Biochemist: The target is prefoldin subunit 5 from Trichoplax: MAAAESKAIDLAQLPIPQLEQLKSQLDEEVQMFTSSVNQLQLVQQKFVESSECVKKLSVDQYEAKEILVPMTDSLYVPGVLNNAHSLLVDIGTGYFADKNIKEGIEYFERKVKFVQEQLEKLQKLVMEKFNLRQAVIEHMQIKIEQHLAAQKSGAKA

The starting minibinder is: SDLKKTKKKMKSLAKELLKVLKDAEKNGDTDFKDIKRKLKKIIDKYKKKNKDDKNEILKIQIDIFEFLLEDDDGDISNFFDSVKAFEKIVKSN

The two are predicted to dock like this:
């Protein structure tokens, strides 16, 4: 794969127009990856909120009540809480219909952990692209200063 | 490698997933197992295509979608939110 060779490209050998094109591509990638991080953090927050909702049920040992369990901003499903140790959720075949509250907490915590792992991978990619972008900017500045210095020396000749 | 080619693949993925979800919502389809099967078909198609291209951001997004659909009757609502967030990313670039 040429990706490793792309990372080894000597920026000092690239003329200013090529450095500008590379910076523009990196700007778009950094923006896209940063947006991906932000949206994935929102997904993680929803899993955390679901875990906290289930934890609150373990403290409240009340009679059966009909409740709505938030699954999305725009989609709620009816649920019936028959026992603080048993949670019924009508989503698909009701994955939580047969689980106690402890199993529900563990379910959402596994989801949070997985999302955290993907966030860390994505954040590493963002950092790599941002660092390369900064290196491109530095080489552009060096080349501009070299061209200005050469112009001043040539004018004296 | 080519960012423009990557954006095109991500737009196509978002479009296919949203079509299934929006058609199901519009028709009042409550057969979530069938909806998840259709979504998984689309995800698997892009996963196979991406093995040859080795696109890093597309791979991460595919892995997240697979995870959200991994359980038999997992969270379709979180999947829908994830697809909407993905579409926003693709359109904003």
């Amino acid at each position: 794969m040429a990706a490793a060779e792309s990372k080894a490209i000597d920026l000092a050998q690239l003329p200013i127009p090529q450095l500008e094109q590379l910076k523009s591509q990196l700007d778009e990638e950094v923006q896209m990856f940063t947006s991906s991080v932000n949206q994935l953090q929102l997904v993680q927050q929803k899993f955390v909120e679901s875990s906290e909702c289930v934890k609150k049920l373990s403290v409240d040992q009340y009679e059966a009540k009909e409740i709505l369990v938030p699954m999305t901003d725009s989609l709620y499903v009816p649920g019936v809480l028959n026992n603080a140790h048993s949670l019924l959720v009508d989503i698909g075949t009701g994955y939580f219909a047969d689980k106690n509250i402890k199993e529900g907490i563990e379910y959402f915590e596994r989801k949070v952990k997985f999302v955290q792992e993907q966030l860390e991978k994505l954040q590493k990619l963002v950092m790599e692209k941002f660092n390369l972008r900064q290196a491109v900017i530095e080489h552009m500045q060096i080349k501009i200063e070299q061209h200005l210095a050469a112009q001043k020396s040539g004018a004296k000749a | 490698s080519d960012l423009k080619k990557t954006k095109k693949k991500m737009k196509s993925l978002a479009k296919e997933l949203l079509k299934v979800l929006k058609d199901a919502e519009k028709n009042g389809d409550t057969d979530f197992k069938d909806i998840k099967r259709k979504l998984k078909k689309i995800i698997d198609k892009y996963k196979k295509k991406n093995k040859d291209d080795k696109n890093e951001i597309l791979k991460i997004q595919i892995d997240i979608f697979e995870f959200l659909l991994e359980d038999d009757d997992g969270d379709i609502s979180n999947f829908f939110d994830s697809v909407k967030a993905f579409e926003k990313i693709v359109k904003s670039n």

Structural biologist: Every structure, gain, loss and neutral effect here is a computational estimate, not a measurement.

Biochemist: What does Ile57Leu/Phe67Glu do to the binder?

Structural biologist: It is predicted to boost binding and becomes the best design so far. Both swaps are in helix 3. Leucine keeps isoleucine's hydrophobic contacts with the target's Met32 and Phe33. Glu67, like phenylalanine, rests against the target's Lys111 and Phe114, but adds a salt bridge and a backbone hydrogen bond to Lys111. Charge pairing may help, though the binder also shifts and neither swap is tested alone.

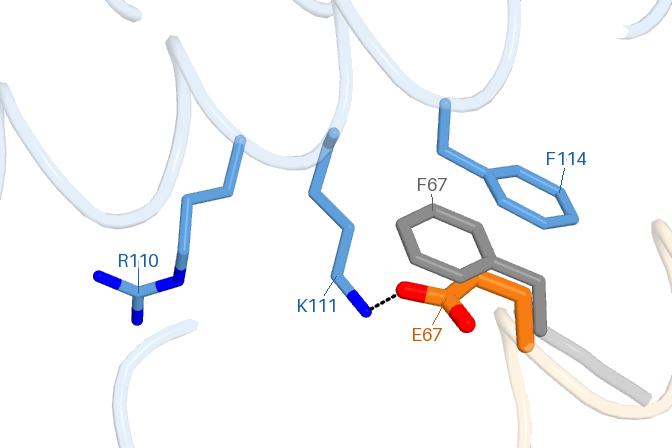
Phe67Glu beside the target's Arg110, Lys111 and Phe114, with the old side chain gray, the new one orange and target residues blue. These views use one predicted model apiece and draw its polar contacts as dashes; the discussion ignores those that don't recur across predictions.

Biochemist: And Glu67Phe/Asn78Leu on top of that?

Structural biologist: Predicted binding is about the same, so neither is kept. Phe67 gives up the polar bonds to the target's Lys111 but reaches its Phe47. In helix 4, Asn78 only grazes the target, whereas leucine meets its Val43 and Phe47. The binder moves, and its Ile64 and Ile89 lose contacts. Gains may offset losses, so glutamate does not look indispensable at 67.

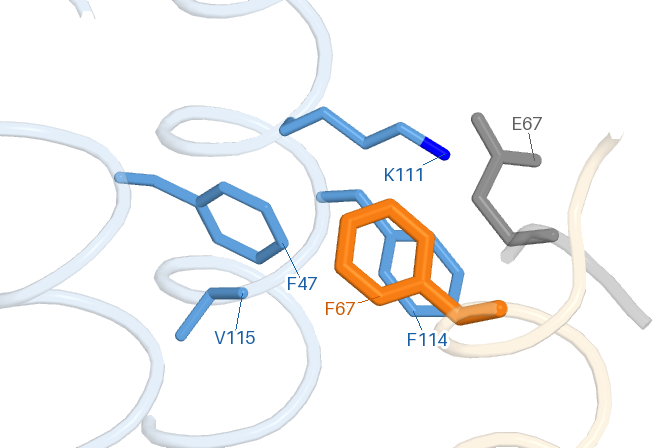
Glu67Phe with the target's Phe47, Lys111, Phe114 and Val115.

Biochemist: How does Leu3Arg/Ala85Leu fare?

Structural biologist: The modelled interaction gets weaker, and the mutant is dropped. Beforehand, Leu3 in helix 1 touches the target's Glu28, and Ala85 in helix 4 its Gln39. The mutant cannot be placed reliably, so its contacts are unknown. Leucine might crowd Gln39, or arginine might fit poorly.

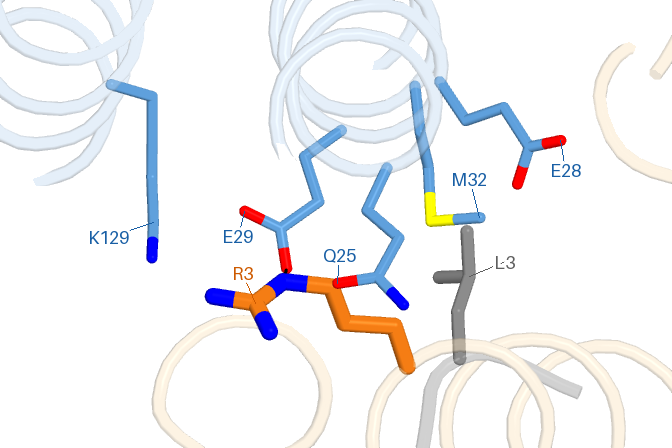
Leu3Arg near the target's Gln25, Glu28, Glu29 and Met32.

Biochemist: What about Asp73Gln, in a binder loop?

Structural biologist: Predicted binding is essentially unchanged, and aspartate stays. It only brushes the target's Asn82 and Tyr107, and glutamine finds no lasting partner as the binder shifts. The charge here seems to contribute little.

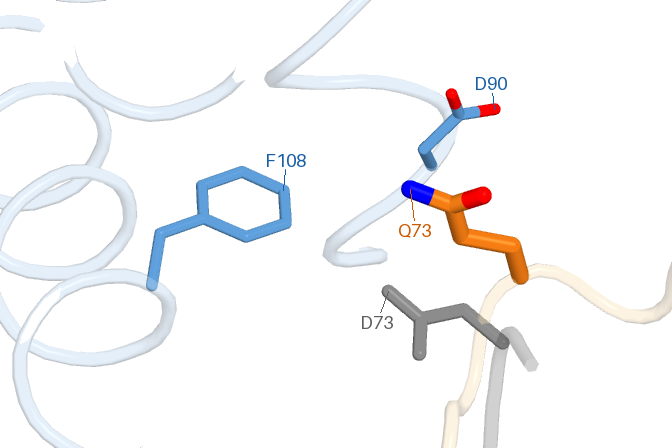
Asp73Gln near the target's Asp90 and Phe108, with the old binder overlaid on the new pose.

Biochemist: What happens with Phe32Gln/Leu57Gly?

Structural biologist: This mutant is disfavored by the calculation and set aside, with no trustworthy placement on the target. The binder's Phe32, in helix 2, has no consistent target contact by now, while Leu57 lies against the target's Met32 and Phe33. Glycine removes that side chain and tends to destabilize helices, making it a plausible cause, but losing Phe32 could also disturb the binder's fold.

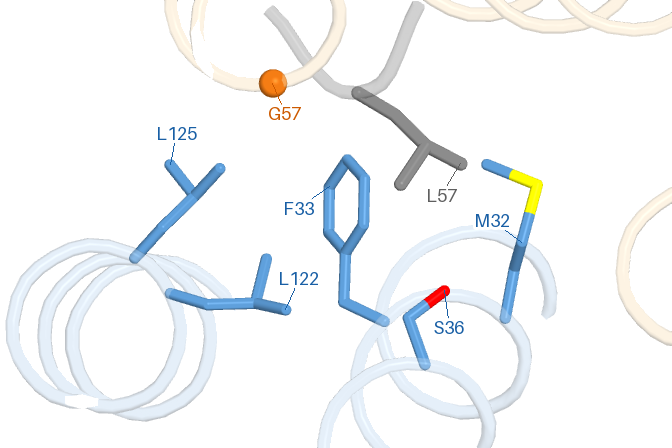
Leu57Gly facing the target's Met32, Phe33, Ser36, Leu122 and Leu125.

Biochemist: And Ser82Phe, in helix 4?

Structural biologist: Predicted binding is improved, making this the best design so far. Serine scarcely reaches the target's Val43. With the binder repositioned, phenylalanine lies against the target's Gln39, Leu40 and Val43, with a backbone hydrogen bond to Gln39. The ring probably buries hydrophobic surface that serine is too small to cover.

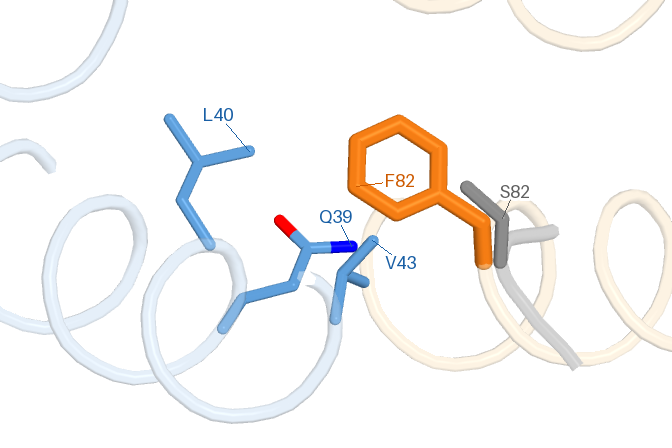
Ser82Phe with the target's Gln39, Leu40 and Val43.

Biochemist: What comes of Ile64Met, in helix 3?

Structural biologist: The modelled interaction gets much stronger, and this mutant takes over as the best design so far. Methionine retains isoleucine's contacts with the target's Leu40, Phe114 and Gln118 and adds Val115. Its longer, unbranched side chain probably fits this largely hydrophobic patch better. Elsewhere, the binder's Gln61 gains a hydrogen bond to the target's Gln39, Glu70 gains a salt bridge to the target's Lys111, and Asn93 trades the target's Met32 for Glu28.

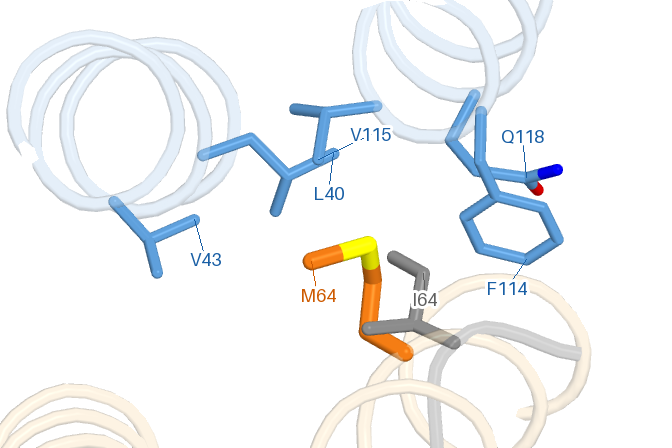
Ile64Met among the target's Leu40, Val43, Phe114, Val115 and Gln118.

Biochemist: How about Glu70Ser, in the loop after helix 3?

Structural biologist: The calculation shows no clear preference, so Glu70 remains. Its salt bridges to the target's Arg110 and Lys111 give way to a serine hydrogen bond with Lys111. The binder's Glu67 also loses its bridge to Arg110, and its Met10 leaves the target's Met32. The bridges may be worth little because water competes for these charges.

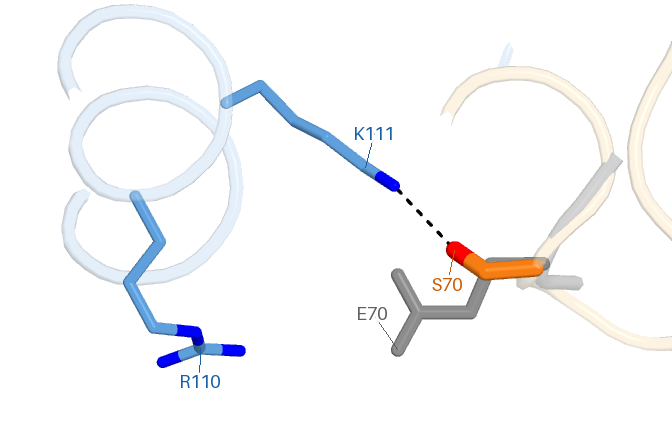
Glu70Ser beside the target's Arg110 and Lys111.

Biochemist: What does Lys4Gln do in helix 1?

Structural biologist: It leaves predicted binding about level and is not adopted. Lysine has no stable partner, and glutamine just skims the target's Glu28, so this position seems peripheral. The distant bridges from the binder's Glu67 and Glu70 to the target's Arg110 also vanish, suggesting they are fragile.

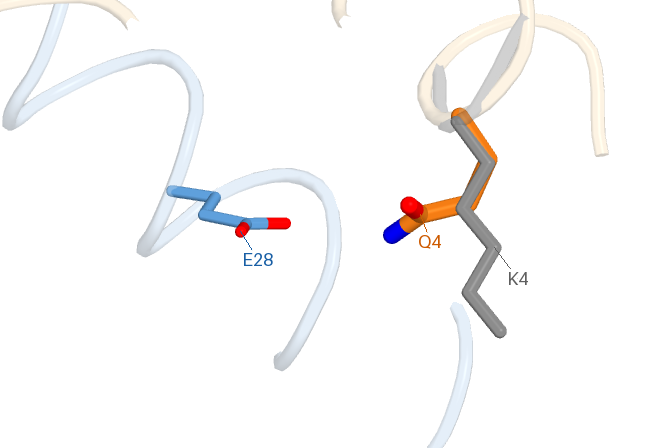
Lys4Gln near the target's Glu28.

Biochemist: And Ala85Ser, in helix 4?

Structural biologist: The modelled interaction is about as strong as before, and alanine stays. Serine keeps the contact with the target's Gln39 and adds a hydrogen bond to it. The binder's Met64 reaches the target's Val43, while the bridges to its Arg110 lapse again. The new bond may merely replace one with water.

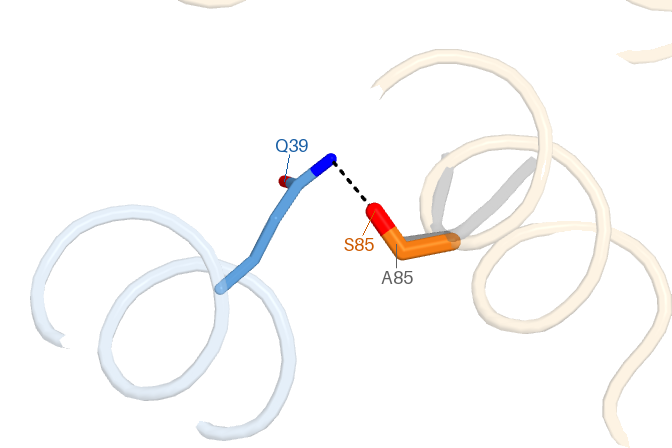
Ala85Ser against the target's Gln39.

Biochemist: What about Asp75Asn, in the loop before helix 4?

Structural biologist: Predicted binding holds steady, and the swap is not kept. Neither side chain engages the target consistently, which probably explains why removing the charge matters so little.

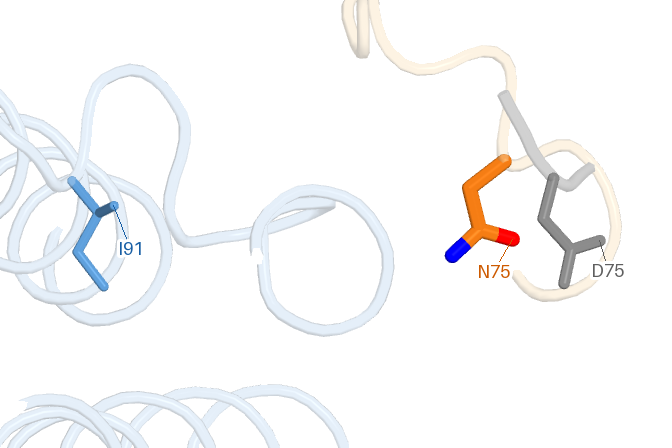
Asp75Asn with the target's Ile91.

Biochemist: How does Ser77Lys fare, in helix 4?

Structural biologist: It is neither favored nor disfavored by the calculation, so serine remains. In this pose serine makes no persistent target contact, and even the longer, charged lysine finds none.

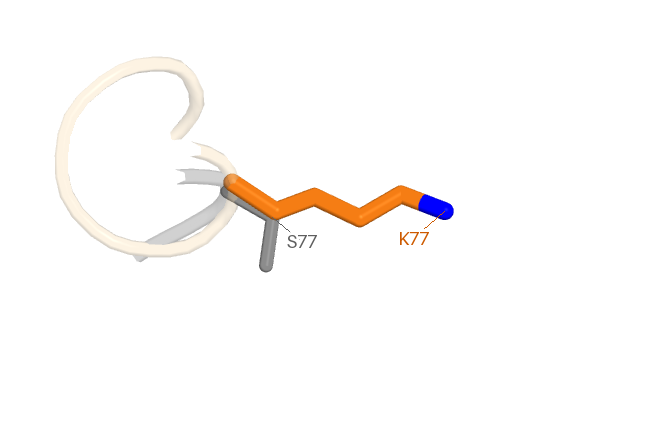
Ser77Lys, with no target residue close enough to be drawn.

Biochemist: What happens with Glu70Lys?

Structural biologist: Predicted binding hardly moves, and the best design so far stands. Reversing the loop residue's charge removes its bridges to the target's Arg110 and Lys111, leaving a glancing contact with Lys111. The binder's Glu67 loses Arg110 too, and its Glu56 nears the target's like-charged Glu128. However, the binder's Asp71 now pairs with Lys111, perhaps compensating.

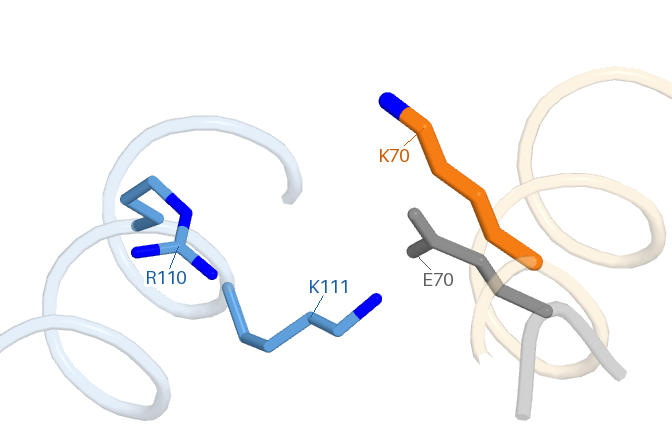
Glu70Lys beside the target's Arg110 and Lys111.

Biochemist: And Glu70Arg?

Structural biologist: Predicted binding is again about unchanged, so glutamate is retained. Arginine only skirts the target's Lys111, the bridges from binder positions 67 and 70 to the target's Arg110 go, and the binder's Asp71 takes up Lys111. With serine, lysine and arginine all tolerated, position 70 apparently needs no particular charge.

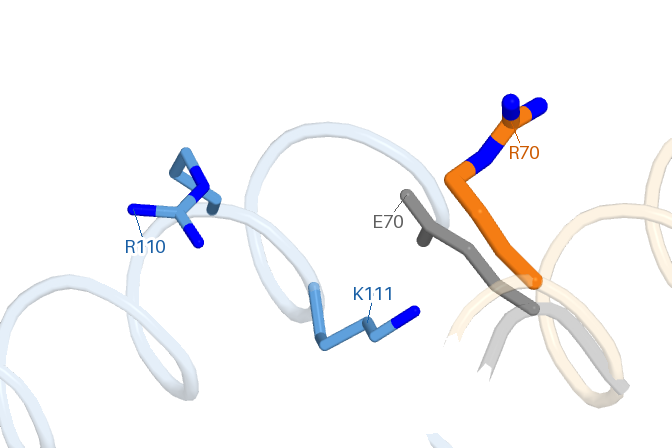
Glu70Arg with the target's Arg110 and Lys111.

Biochemist: What does Asn93Met do at the binder's C-terminus?

Structural biologist: The calculation finds no real difference, and asparagine stays. Methionine keeps the contact with the target's Glu28 and extends to its Gln31 and Met32. Meanwhile, the binder's Met10 loses Met32, and its Glu56 approaches the target's Glu128. One methionine may simply stand in for another.

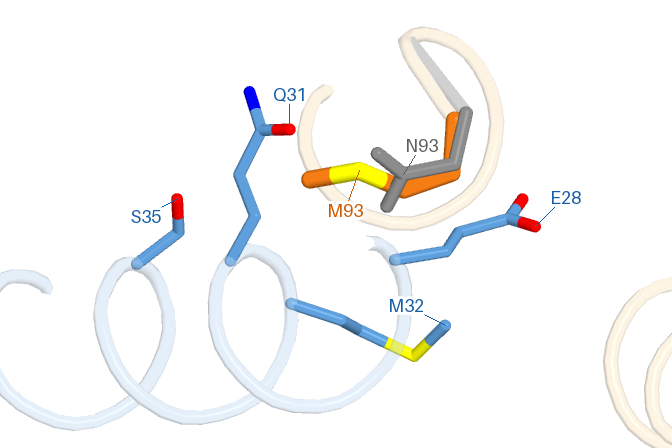
Asn93Met near the target's Glu28, Gln31, Met32 and Ser35.

Biochemist: Which design is best overall?

Structural biologist: The one carrying Ile57Leu/Ile64Met/Phe67Glu/Ser82Phe. It is predicted to bind far better than the start, with a confidently modelled interface: SDLKKTKKKMKSLAKELLKVLKDAEKNGDTDFKDIKRKLKKIIDKYKKKNKDDKNELLKIQIDMFEELLEDDDGDISNFFDFVKAFEKIVKSN

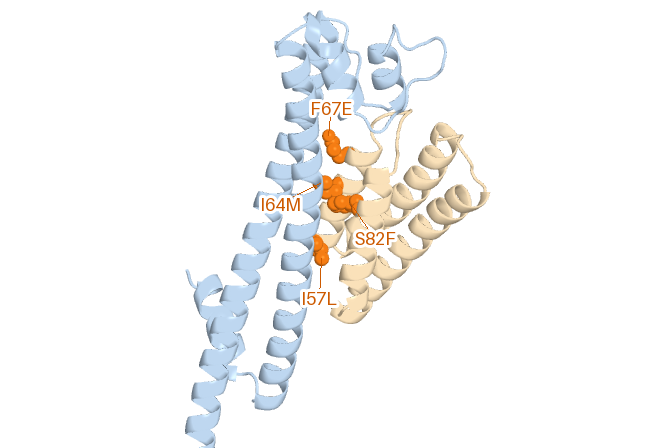
The final complex, with the target pale blue, the binder pale orange and side chains that differ from the start as orange spheres.

Biochemist: So what does this target want from a binder?

Structural biologist: The predictions favor hydrophobic coverage of its helices by binder helices 3 and 4. The clearest evidence is for flexible Met64 against the target's Leu40, Phe114 and Val115, and aromatic Phe82 against its Gln39, Leu40 and Val43. Around them, the binder's Leu57 and Ile89 cover the target's Met32, Ile60 meets its Leu122, and Leu68 its Phe47, though these are not tested singly.

At the polar edges, the binder's Lys7, Glu67 and Asp81 pair with the target's Glu28, Lys111 and Lys46, respectively. Yet changing charge at binder positions 4, 70, 73, 75 and 77 brings no predicted gain, and a small residue, alanine or serine, suffices at 85. The calculations argue against Leu3Arg/Ala85Leu and Phe32Gln/Leu57Gly, although neither loss can be pinned on a single swap.